# Substitutions in a nanobody against ribosomal protein bS20

The target, bacterial small ribosomal subunit protein bS20: MANHFSALKRARQTTKRTARNRANASRLRTQLRAFREALAKGDKAGAERIYRETASALDKAIQKGVLHENTAARYKSRLNVRLNGLK

The starting binder, a 122-residue nanobody (VHH): QVQLVESGGGSVQPGESLRLSCQASGRLSSINSMAWYRQAPGKQRELVARITSGGSTEYGDSAWGRFTISRDNTRNTVYLQMTSLNVEDTAVYYCNGLQRDPRYPFLEDEYWGRGTQVTVSS

Co-folded model of the target and the binder:
């Protein structure tokens, strides 16, 4: 054992990380589903609003270290292409 | 990258059956869910049926026990069996897929096929 408190510290860190990851996953999933639903309906105004909220959520996930910057950029680009495809 | 290709559309008379197929490029086991949507002229696109990689299904109001979604992972194919078709089922039917991001499974990429026309007329 490198440290007599190592196991306790790792347990606390795992618990915090798991809770944070779960909260971010739920928020992003909800936002992405709302966006996909707006696109399917052809609701451009609604989809534009939800896109901005989703992009903000992706940026917050980067800041929290939960999501890599390149992955967030890829998703924002794909969502924007879909949004711009509405007439 | 996933590509989805629909087939099996066509013209039929009321009461007849059709089976739509959607073949994915790549293995379906990497796709979180597959679905059929439809869009009739002047209407919004609506969910017809969805099936997850675990086999759970969801049906839209339009399907009401007449349509069955199924998945064949060995053929990378999802099917929509449509029975008792009526004129109001006339639409373009689209295959939809959600693929989990390999690094962040809570992120999903959405893919659409180009659609297959189903026409029900007497």
């Amino acid at each position: 054992m490198a440290n007599h408190f190592s196991a306790l510290k790792r347990a606390r860190q795992t618990t915090k990380r798991t809770a944070r990851n779960r909260a971010n996953a739920s928020r992003l999933r909800t936002q992405l589903r709302a966006f996909r639903e707006a696109l399917a309906k052809g609701d451009k105004a609604g989809a534009e609003r939800i896109y901005r909220e989703t992009a903000s959520a992706l940026d917050k996930a980067i800041q929290k270290g939960v999501l890599h910057e390149n992955t967030a950029a890829r998703y924002k680009s794909r969502l924007n292409v879909r949004l711009n495809g509405l007439k | 990258q996933v590509q989805l290709v629909e087939s099996g559309g066509g013209s039929v008379q009321p009461g007849e059956s059709l089976r739509l197929s959607c073949q994915a490029s790549g293995r379906l086991s990497s796709i979180n869910s597959m679905a059929w949507y439809r869009q009739a002229p002047g209407k919004q696109r609506e969910l017809v049926a969805r099936i997850t990689s675990g086999g759970s299904t969801e049906y839209g109001d339009s399907a009401w026990g007449r349509f069955t979604i199924s998945r064949d992972n060995t053929r990378n194919t999802v099917y929509l069996q449509m029975t008792s078709l009526n004129v109001e089922d006339t639409a373009v039917y689209y295959c939809n897929g959600l693929q989990r991001d390999p690094r962040y499974p809570f992120l999903e990429d959405e893919y659409w096929g180009r659609g297959t026309q189903v026409t029900v007329s007497s």

Numbering runs sequentially along each chain rather than by an antibody scheme. The site is mostly helical and rich in positive charge. Acidic residues in the binder's CDR3 loop pair with target Arg36, Arg74, Arg78 and Arg82, while the loop's aromatic and aliphatic residues lie against target Ala25, Leu28, Val66, Leu67 and Tyr75.

Every structure and outcome here comes from computation, not from an assay. Each round alters the baseline, meaning the best binder so far, and is judged against it.

## Round 1: Glu108Gly

Glu108, in CDR3, forms a salt bridge with target Arg36. The thing to know about Glu108Gly is that it leaves the predicted interaction about the same, so the baseline stays. The bridge disappears, but Gly108 hydrogen-bonds through its backbone to target Tyr75, and binder Trp112 meets target Ala40. These gains may offset the loss.

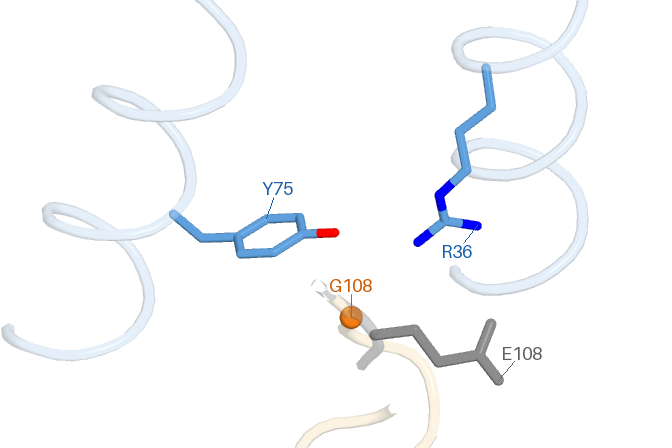
Glu108Gly near target Arg36 and Tyr75, with the old side chain gray, the new one orange and target residues blue. Dashes in these pictures mark polar contacts in a single prediction; the description keeps to bonds found in a majority of the models.

## Round 2: Asp101Thr

Asp101, also in CDR3, pairs with target Arg74. Computationally, the binder carrying Asp101Thr binds favorably compared with the baseline, and replaces it. Thr101 has no stable contact, but binder Tyr104 gains a hydrogen bond to target His68, and the Glu108 backbone gains one to target Tyr75. Binder Asp109 loses its bonds to target Arg74 and Tyr75. The benefit may come from how this particular loop resettles.

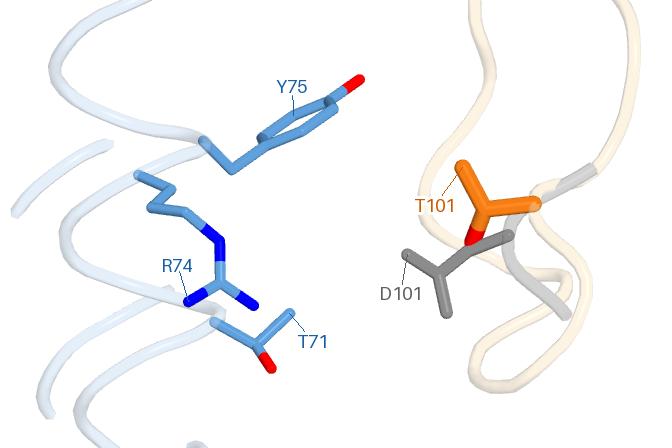
Asp101Thr with target Thr71, Arg74 and Tyr75.

## Round 3: Glu110Asp

Glu110 rests against target Arg36 and forms a salt bridge with target Arg82. Glu110Asp is expected to weaken binding and is dropped. Asp110 keeps both contacts, so they do not explain the result. A side chain one carbon shorter may have to pull on the loop to reach the same partners.

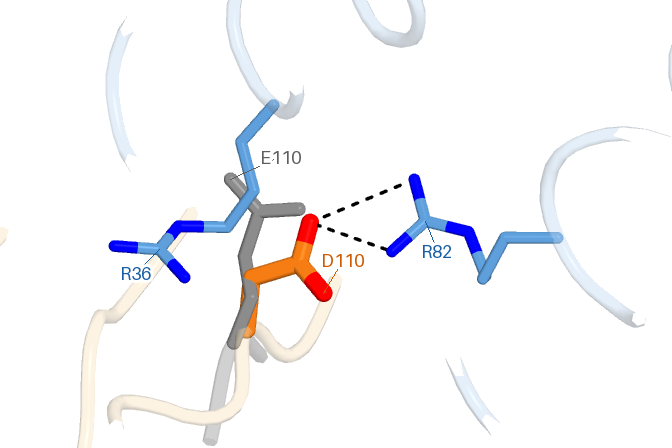
Glu110Asp with target Arg36 and Arg82.

## Round 4: Phe106Tyr

Phe106 sits on a hydrophobic patch formed by target Ala25, Leu28, Val66 and Leu67. Phe106Tyr is likely neutral for binding, and the baseline is unchanged. Tyr106 keeps target Ala25 and Leu28 but trades Val66 and Leu67 for Arg29. The patch seems to accept either ring.

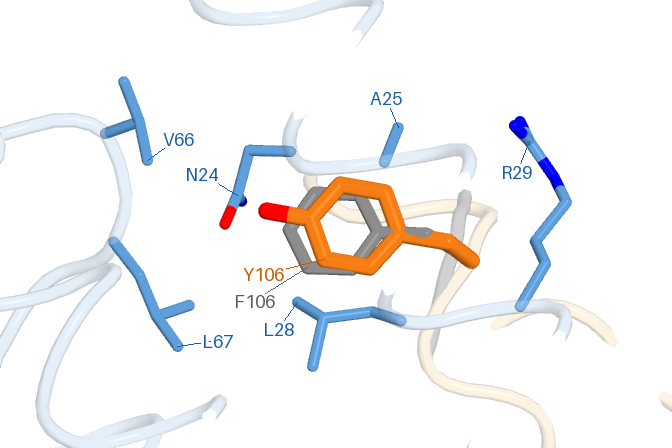
Phe106Tyr with target Ala25, Leu28, Arg29, Val66 and Leu67.

## Round 5: Glu108Tyr

Glu108 now joins target Arg36 by its side chain and target Tyr75 by its backbone. The Glu108Tyr mutant should bind far less avidly than the baseline, according to the prediction, and is discarded. No reliable pose emerges. Since glycine was tolerated, the ring's bulk is a more plausible cause than lost charge alone.

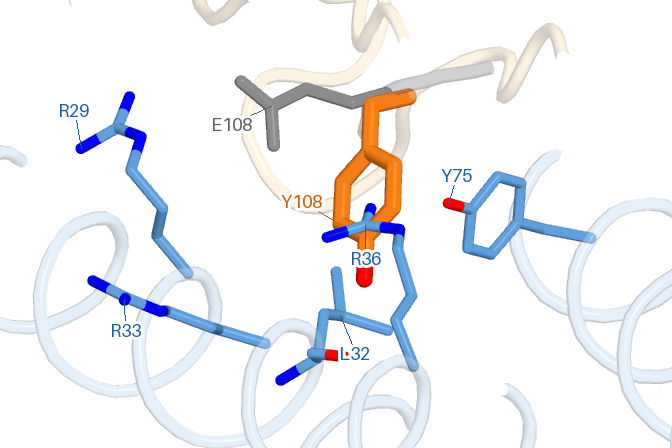
Glu108Tyr laid onto the earlier design's pose, near target Leu32, Arg36 and Tyr75.

## Round 6: Pro102Arg, Arg103Gln and Phe106Tyr

In CDR3, Pro102 has no lasting target contact, Arg103 grazes target His68 and Thr71, and Phe106 covers the hydrophobic patch. Per the model, this trio probably impairs recognition, so it is not kept. Neither Arg102 nor Gln103 engages the target, while Tyr106 shifts toward target Arg29 and hydrogen-bonds to the target Val66 backbone. Phe106Tyr was neutral alone, which points to the other two substitutions or to the combination.

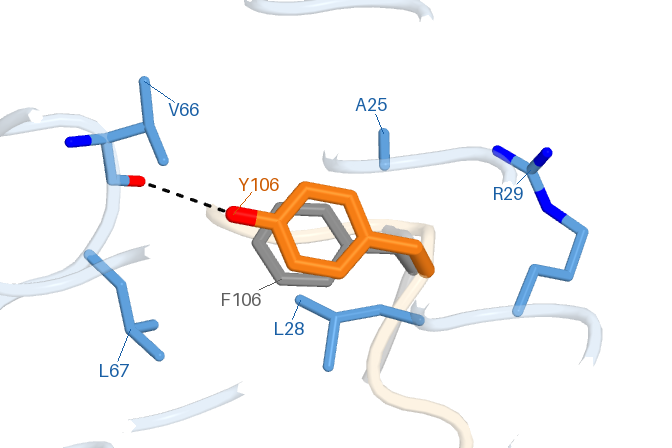
Phe106Tyr with target Ala25, Leu28, Arg29 and Val66.

## Round 7: Tyr104Phe and Phe106Asp

Tyr104 lies against target Leu67, His68 and Thr71 and hydrogen-bonds to His68, while Phe106 occupies the neighboring patch. The notable thing about this pair is that it greatly weakens the predicted interaction, and the baseline stands. The binder cannot be placed with confidence. Putting a carboxylate on a hydrophobic surface is probably costly, although removal of the Tyr104 hydroxyl may contribute.

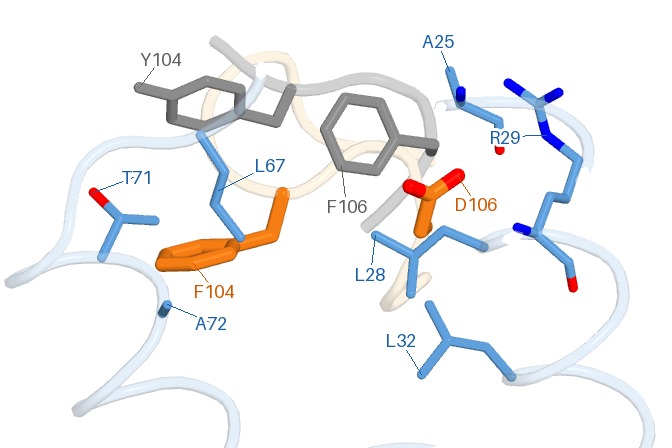
Tyr104Phe and Phe106Asp laid onto the earlier design's pose, near target Ala25, Leu28, Leu67 and Thr71.

## Round 8: Arg103Lys and Asp109Glu

Arg103 brushes target His68 and Thr71, and Asp109 pairs with target Arg78. Computationally, the binder with both substitutions compares unfavorably with the baseline and is set aside. Lys103 finds no regular partner, and Glu109 keeps the salt bridge. Both charges are preserved, so geometry may matter, but the contacts show no clear cause.

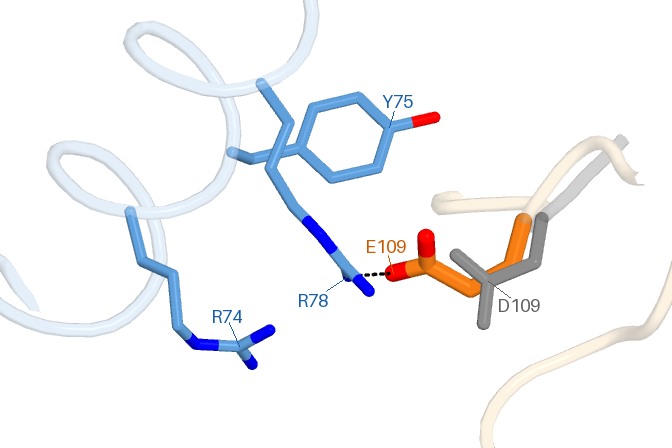
Asp109Glu with target Arg74, Tyr75 and Arg78.

## Round 9: Arg103Gln, Tyr104Ser and Phe106Tyr

Arg103 and Tyr104 both face target His68 and Thr71, with Tyr104 making the closer contact, and Phe106 is on the patch. Together, these substitutions are expected to improve binding, and all three enter the baseline.

Gln103 lightly touches target Thr71 and Arg74, and Ser104 only skims target Leu67 and Thr71. Tyr106 lies on target Ala25, Val66 and Leu67, and binder framework Arg45 reaches target Ala40. Removing a positive charge near a basic surface may help, as may the room left by serine. Round 6 also included Gln103 and Tyr106, so their value seems to depend on their neighbors.

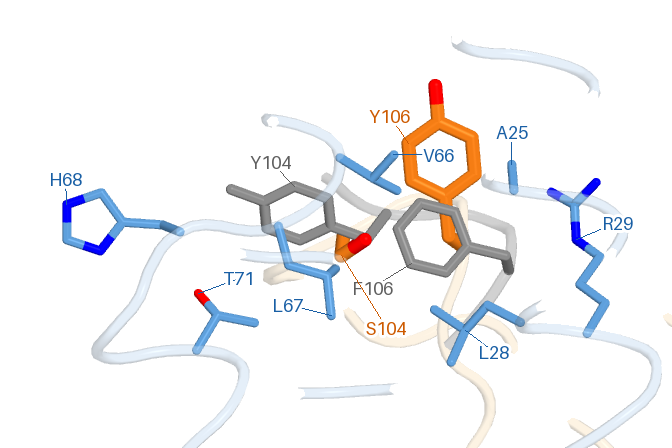
Phe106Tyr and Tyr104Ser with target Ala25, Val66, Leu67, His68 and Thr71.

## Round 10: Leu98Met, Ser104Lys and Leu107Ile

Leu98, near the start of CDR3, leans on target Arg36. Ser104 has only glancing contacts, and Leu107 nestles against target Leu67 and Tyr75. This set is likely very detrimental to predicted binding and is rejected. No dependable pose results. Lysine brings positive charge toward a basic target, and isoleucine branches closer to the backbone than leucine does, but no single substitution can be blamed.

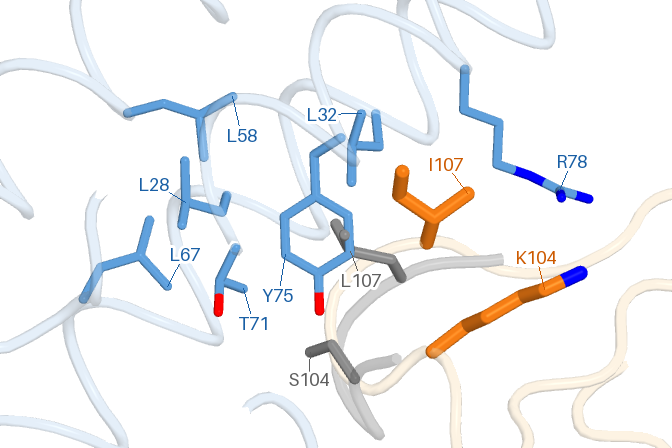
Leu107Ile and Ser104Lys with target Leu28, Leu67, Thr71 and Tyr75.

## Round 11: Leu98Ile, Gln103Arg and Tyr106Phe

Leu98 contacts target Arg36, Gln103 grazes target Thr71 and Arg74, and Tyr106 covers target Ala25, Val66 and Leu67. The triple mutant is predicted to bind much less avidly than the baseline, which stays.

Ile98 keeps its contact, Arg103 has no steady one, and Phe106 exchanges target Leu67 for Asn21. Binder Arg100 comes close to target Arg29, and binder Tyr37 loses a hydrogen bond to target Glu37. This suggests a shifted pose that brings like charges together.

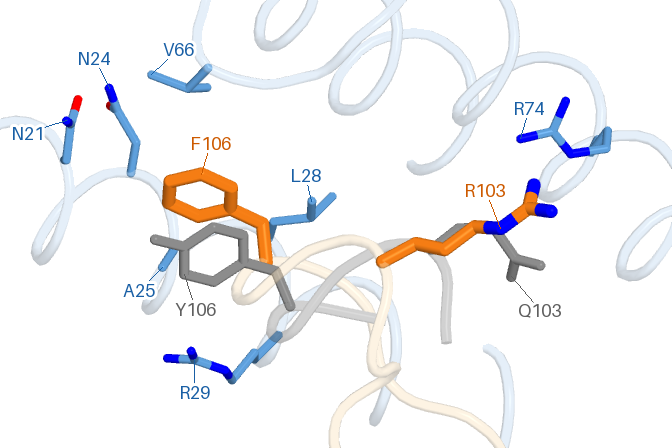
Tyr106Phe and Gln103Arg with target Asn21, Ala25, Arg29, Val66 and Arg74.

## Round 12: Thr101Asp and Pro102Arg

Thr101 makes slight contact with target Tyr75, and Pro102 has no steady partner. Per the model, the pair probably enhances recognition, and it becomes the baseline.

Asp101 restores the salt bridge to target Arg74, while Arg102 holds no contact. Binder Gln103 now settles against target Thr71 and Arg74 and hydrogen-bonds to Arg74. Removing Asp101 helped in round 2, so aspartate may suit this position better with a neutral Gln103 nearby. Replacing proline could also free the backbone, and the two effects cannot be separated.

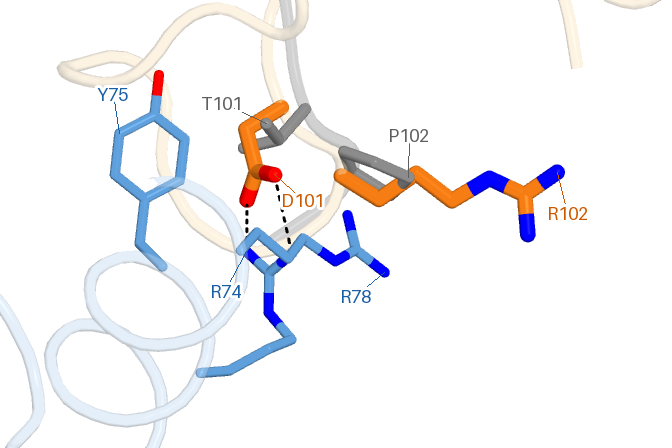
Thr101Asp and Pro102Arg with target Arg74, Tyr75 and Arg78.

## Round 13: Glu58Pro

Glu58, in CDR2, forms a salt bridge with target Arg33. The point about Glu58Pro is that it leaves the predicted interaction essentially alone, so Glu58 stays. Pro58 has no stable target contact, which suggests that this bridge contributes little.

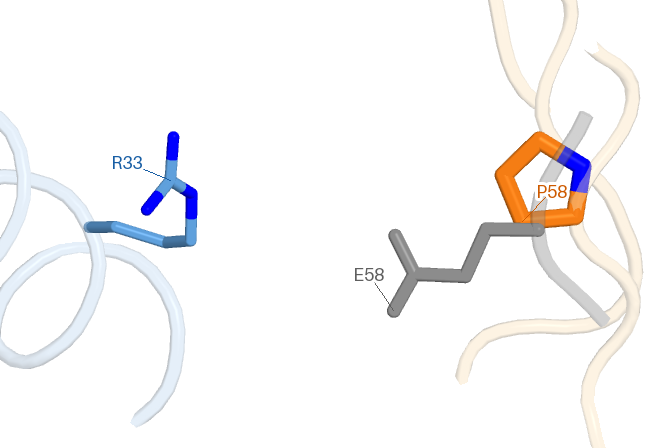
Glu58Pro with target Arg33.

## Round 14: Glu108Asp

Glu108 still links target Arg36 and Tyr75. Computationally, the binder carrying Glu108Asp fares far worse than the baseline and is dropped. Asp108 retains the backbone hydrogen bond but loses the salt bridge, presumably for lack of reach. Glycine lost that bridge harmlessly in round 1, so either the present loop depends on it more or an unpaired carboxylate costs more than having no side chain.

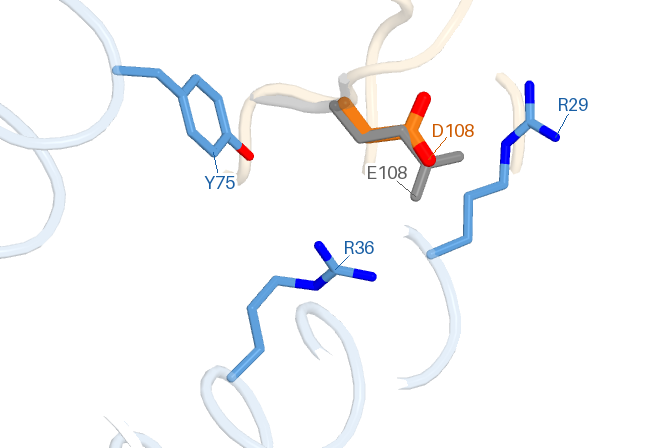
Glu108Asp with target Arg29, Arg36 and Tyr75.

## Round 15: Ser104Tyr and Leu107Tyr

Ser104 skims target Leu67 and Thr71, while Leu107 rests on target Leu67 and Tyr75. The pair is expected to weaken binding sharply and is not adopted. No convincing pose is found. Earlier baselines accommodated Tyr104, so crowding at position 107 is a reasonable suspect, though the remodeled loop may no longer accept either ring.

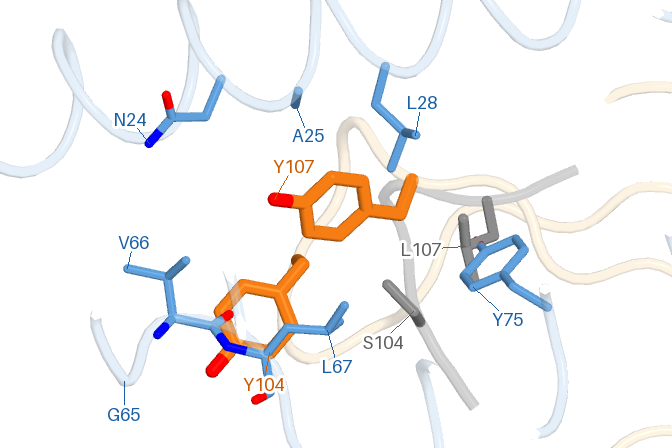
Leu107Tyr and Ser104Tyr with target Leu28, Val66, Leu67 and Tyr75.

## Round 16: Gly54Asp, Gln103Arg and Tyr106Phe

Gly54, in CDR2, has no regular target contact. Gln103 engages target Thr71 and Arg74, and Tyr106 sits on target Ala25 and Val66. This combination is likely highly detrimental in the prediction, and the baseline holds.

Asp54 finds no partner, and Phe106 keeps the same contacts. Arg103, however, replaces a hydrogen bond to target Arg74 with a like charge beside it. Repulsion is a plausible cause, though this round and round 11 both combine Gln103Arg with other substitutions.

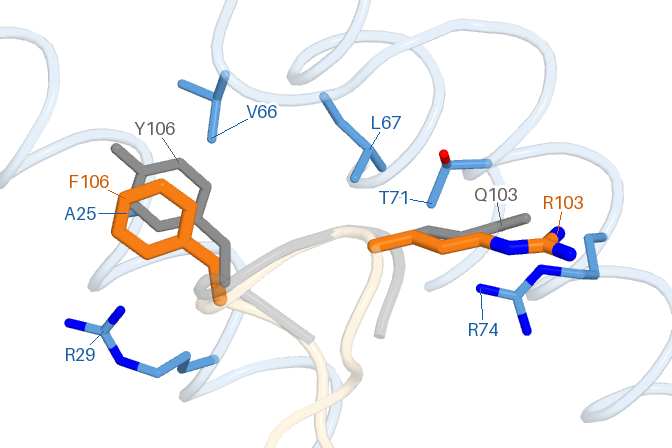
Tyr106Phe and Gln103Arg with target Ala25, Val66, Thr71 and Arg74.

## Round 17: Gln103Thr and Glu108Leu

Gln103 lies against target Thr71 and Arg74, and Glu108 pairs with target Arg36. The double mutant is modeled as binding far less avidly than the baseline and is discarded. Thr103 keeps the hydrogen bond to target Arg74 but no longer packs against it. Leu108 keeps its backbone bond to target Tyr75 but cannot form a salt bridge. That loss echoes round 14, although threonine may share responsibility.

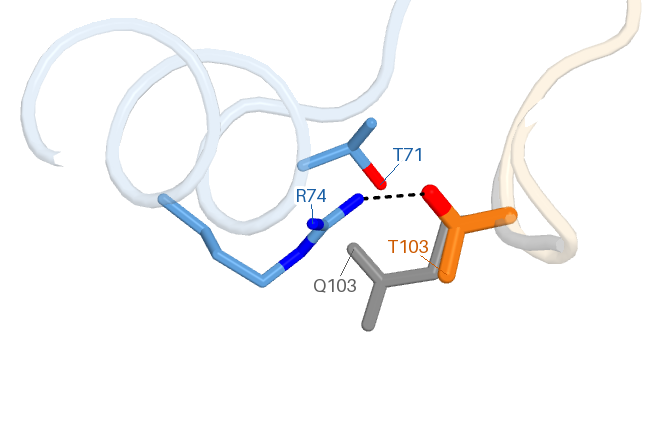
Gln103Thr with target Thr71 and Arg74.

## Round 18: Glu58Trp

Glu58 remains paired with target Arg33. Per the model, Glu58Trp probably impairs recognition severely, so it is not carried forward. The complex has no trustworthy pose. Proline gave up the same salt bridge without penalty, so the large indole ring is the likelier difficulty.

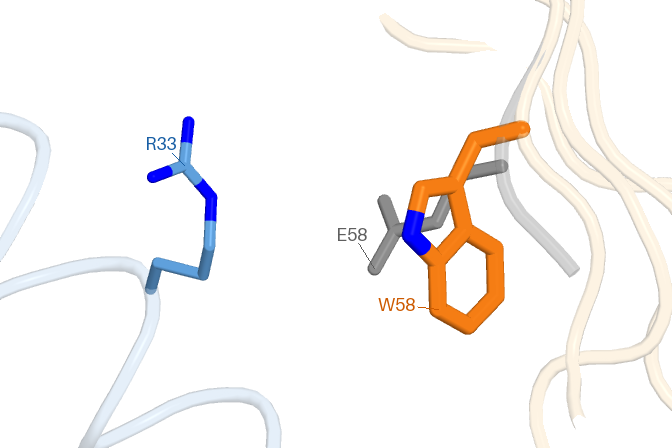
Glu58Trp with target Arg33.

## Round 19: Tyr106Gln and Leu107Tyr

Tyr106 contacts target Ala25 and Val66, and Leu107 contacts target Leu67 and Tyr75. What matters about this pair is that it strongly weakens the predicted interaction, leaving the baseline in place. The binder's position becomes uncertain. Glutamine offers the hydrophobic patch a polar amide, and tyrosine may overfill the leucine's space. Either could account for the result.

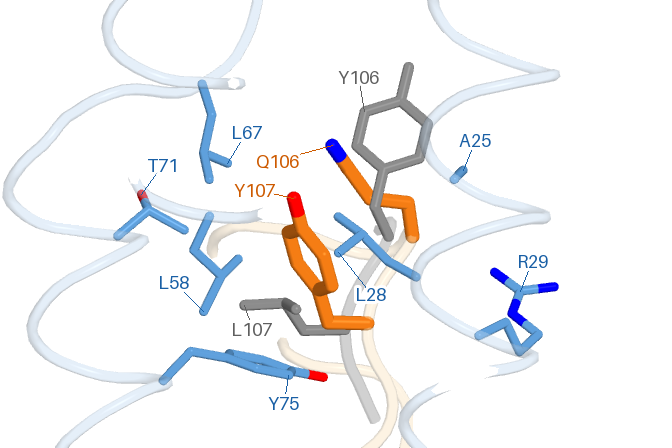
Tyr106Gln and Leu107Tyr with target Ala25, Leu28, Leu67 and Tyr75.

## The resulting design

The best design overall is the one from round 12: QVQLVESGGGSVQPGESLRLSCQASGRLSSINSMAWYRQAPGKQRELVARITSGGSTEYGDSAWGRFTISRDNTRNTVYLQMTSLNVEDTAVYYCNGLQRDRQSPYLEDEYWGRGTQVTVSS

It differs from the start by Pro102Arg, Arg103Gln, Tyr104Ser and Phe106Tyr, with Asp101 removed and later restored. Its predicted binding is far better than that of the starting nanobody, and its modeled interface is confident.

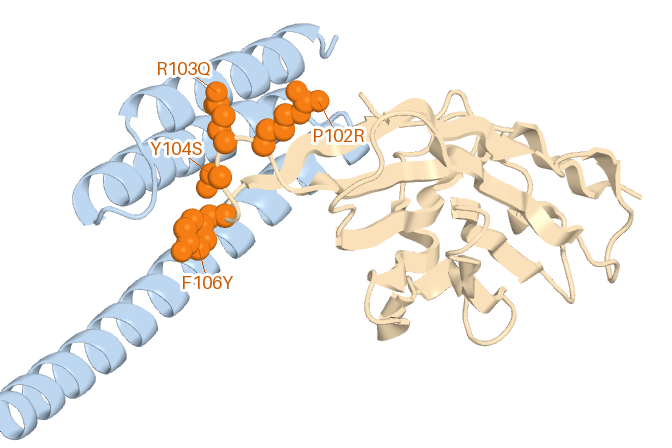
The whole final complex, with the target pale blue, the binder pale orange and the side chains that differ from the start shown as orange spheres.

## What bS20 wants from a binder

The predictions favor a CDR3 with a hydrophobic center flanked by acidic side chains. Binder position 106 suits an aromatic ring against target Ala25 and Val66, and position 107 suits leucine against target Leu67 and Tyr75. Polar replacements at 106 and other shapes at 107 all fare badly, though only ever tested in combinations.

Reach appears to matter along with charge. Glutamate is favored over aspartate at binder positions 108 and 110, which face target Arg36 and Arg82. Around target Arg74, the favored arrangement is binder Asp101 with a neutral, hydrogen-bonding Gln103, in a loop that also carries Arg102 and a small Ser104. Binder Leu98 adds packing against target Arg36, and framework Gln44, Arg45 and Trp112 rest on target Ala40 and Lys41.

The predictions argue against bulky rings at binder positions 58 and 108, and against a positive charge at 103 beside target Arg74. They also caution against judging a residue apart from its neighbors: all three substitutions rejected together in round 6 appear in the best design.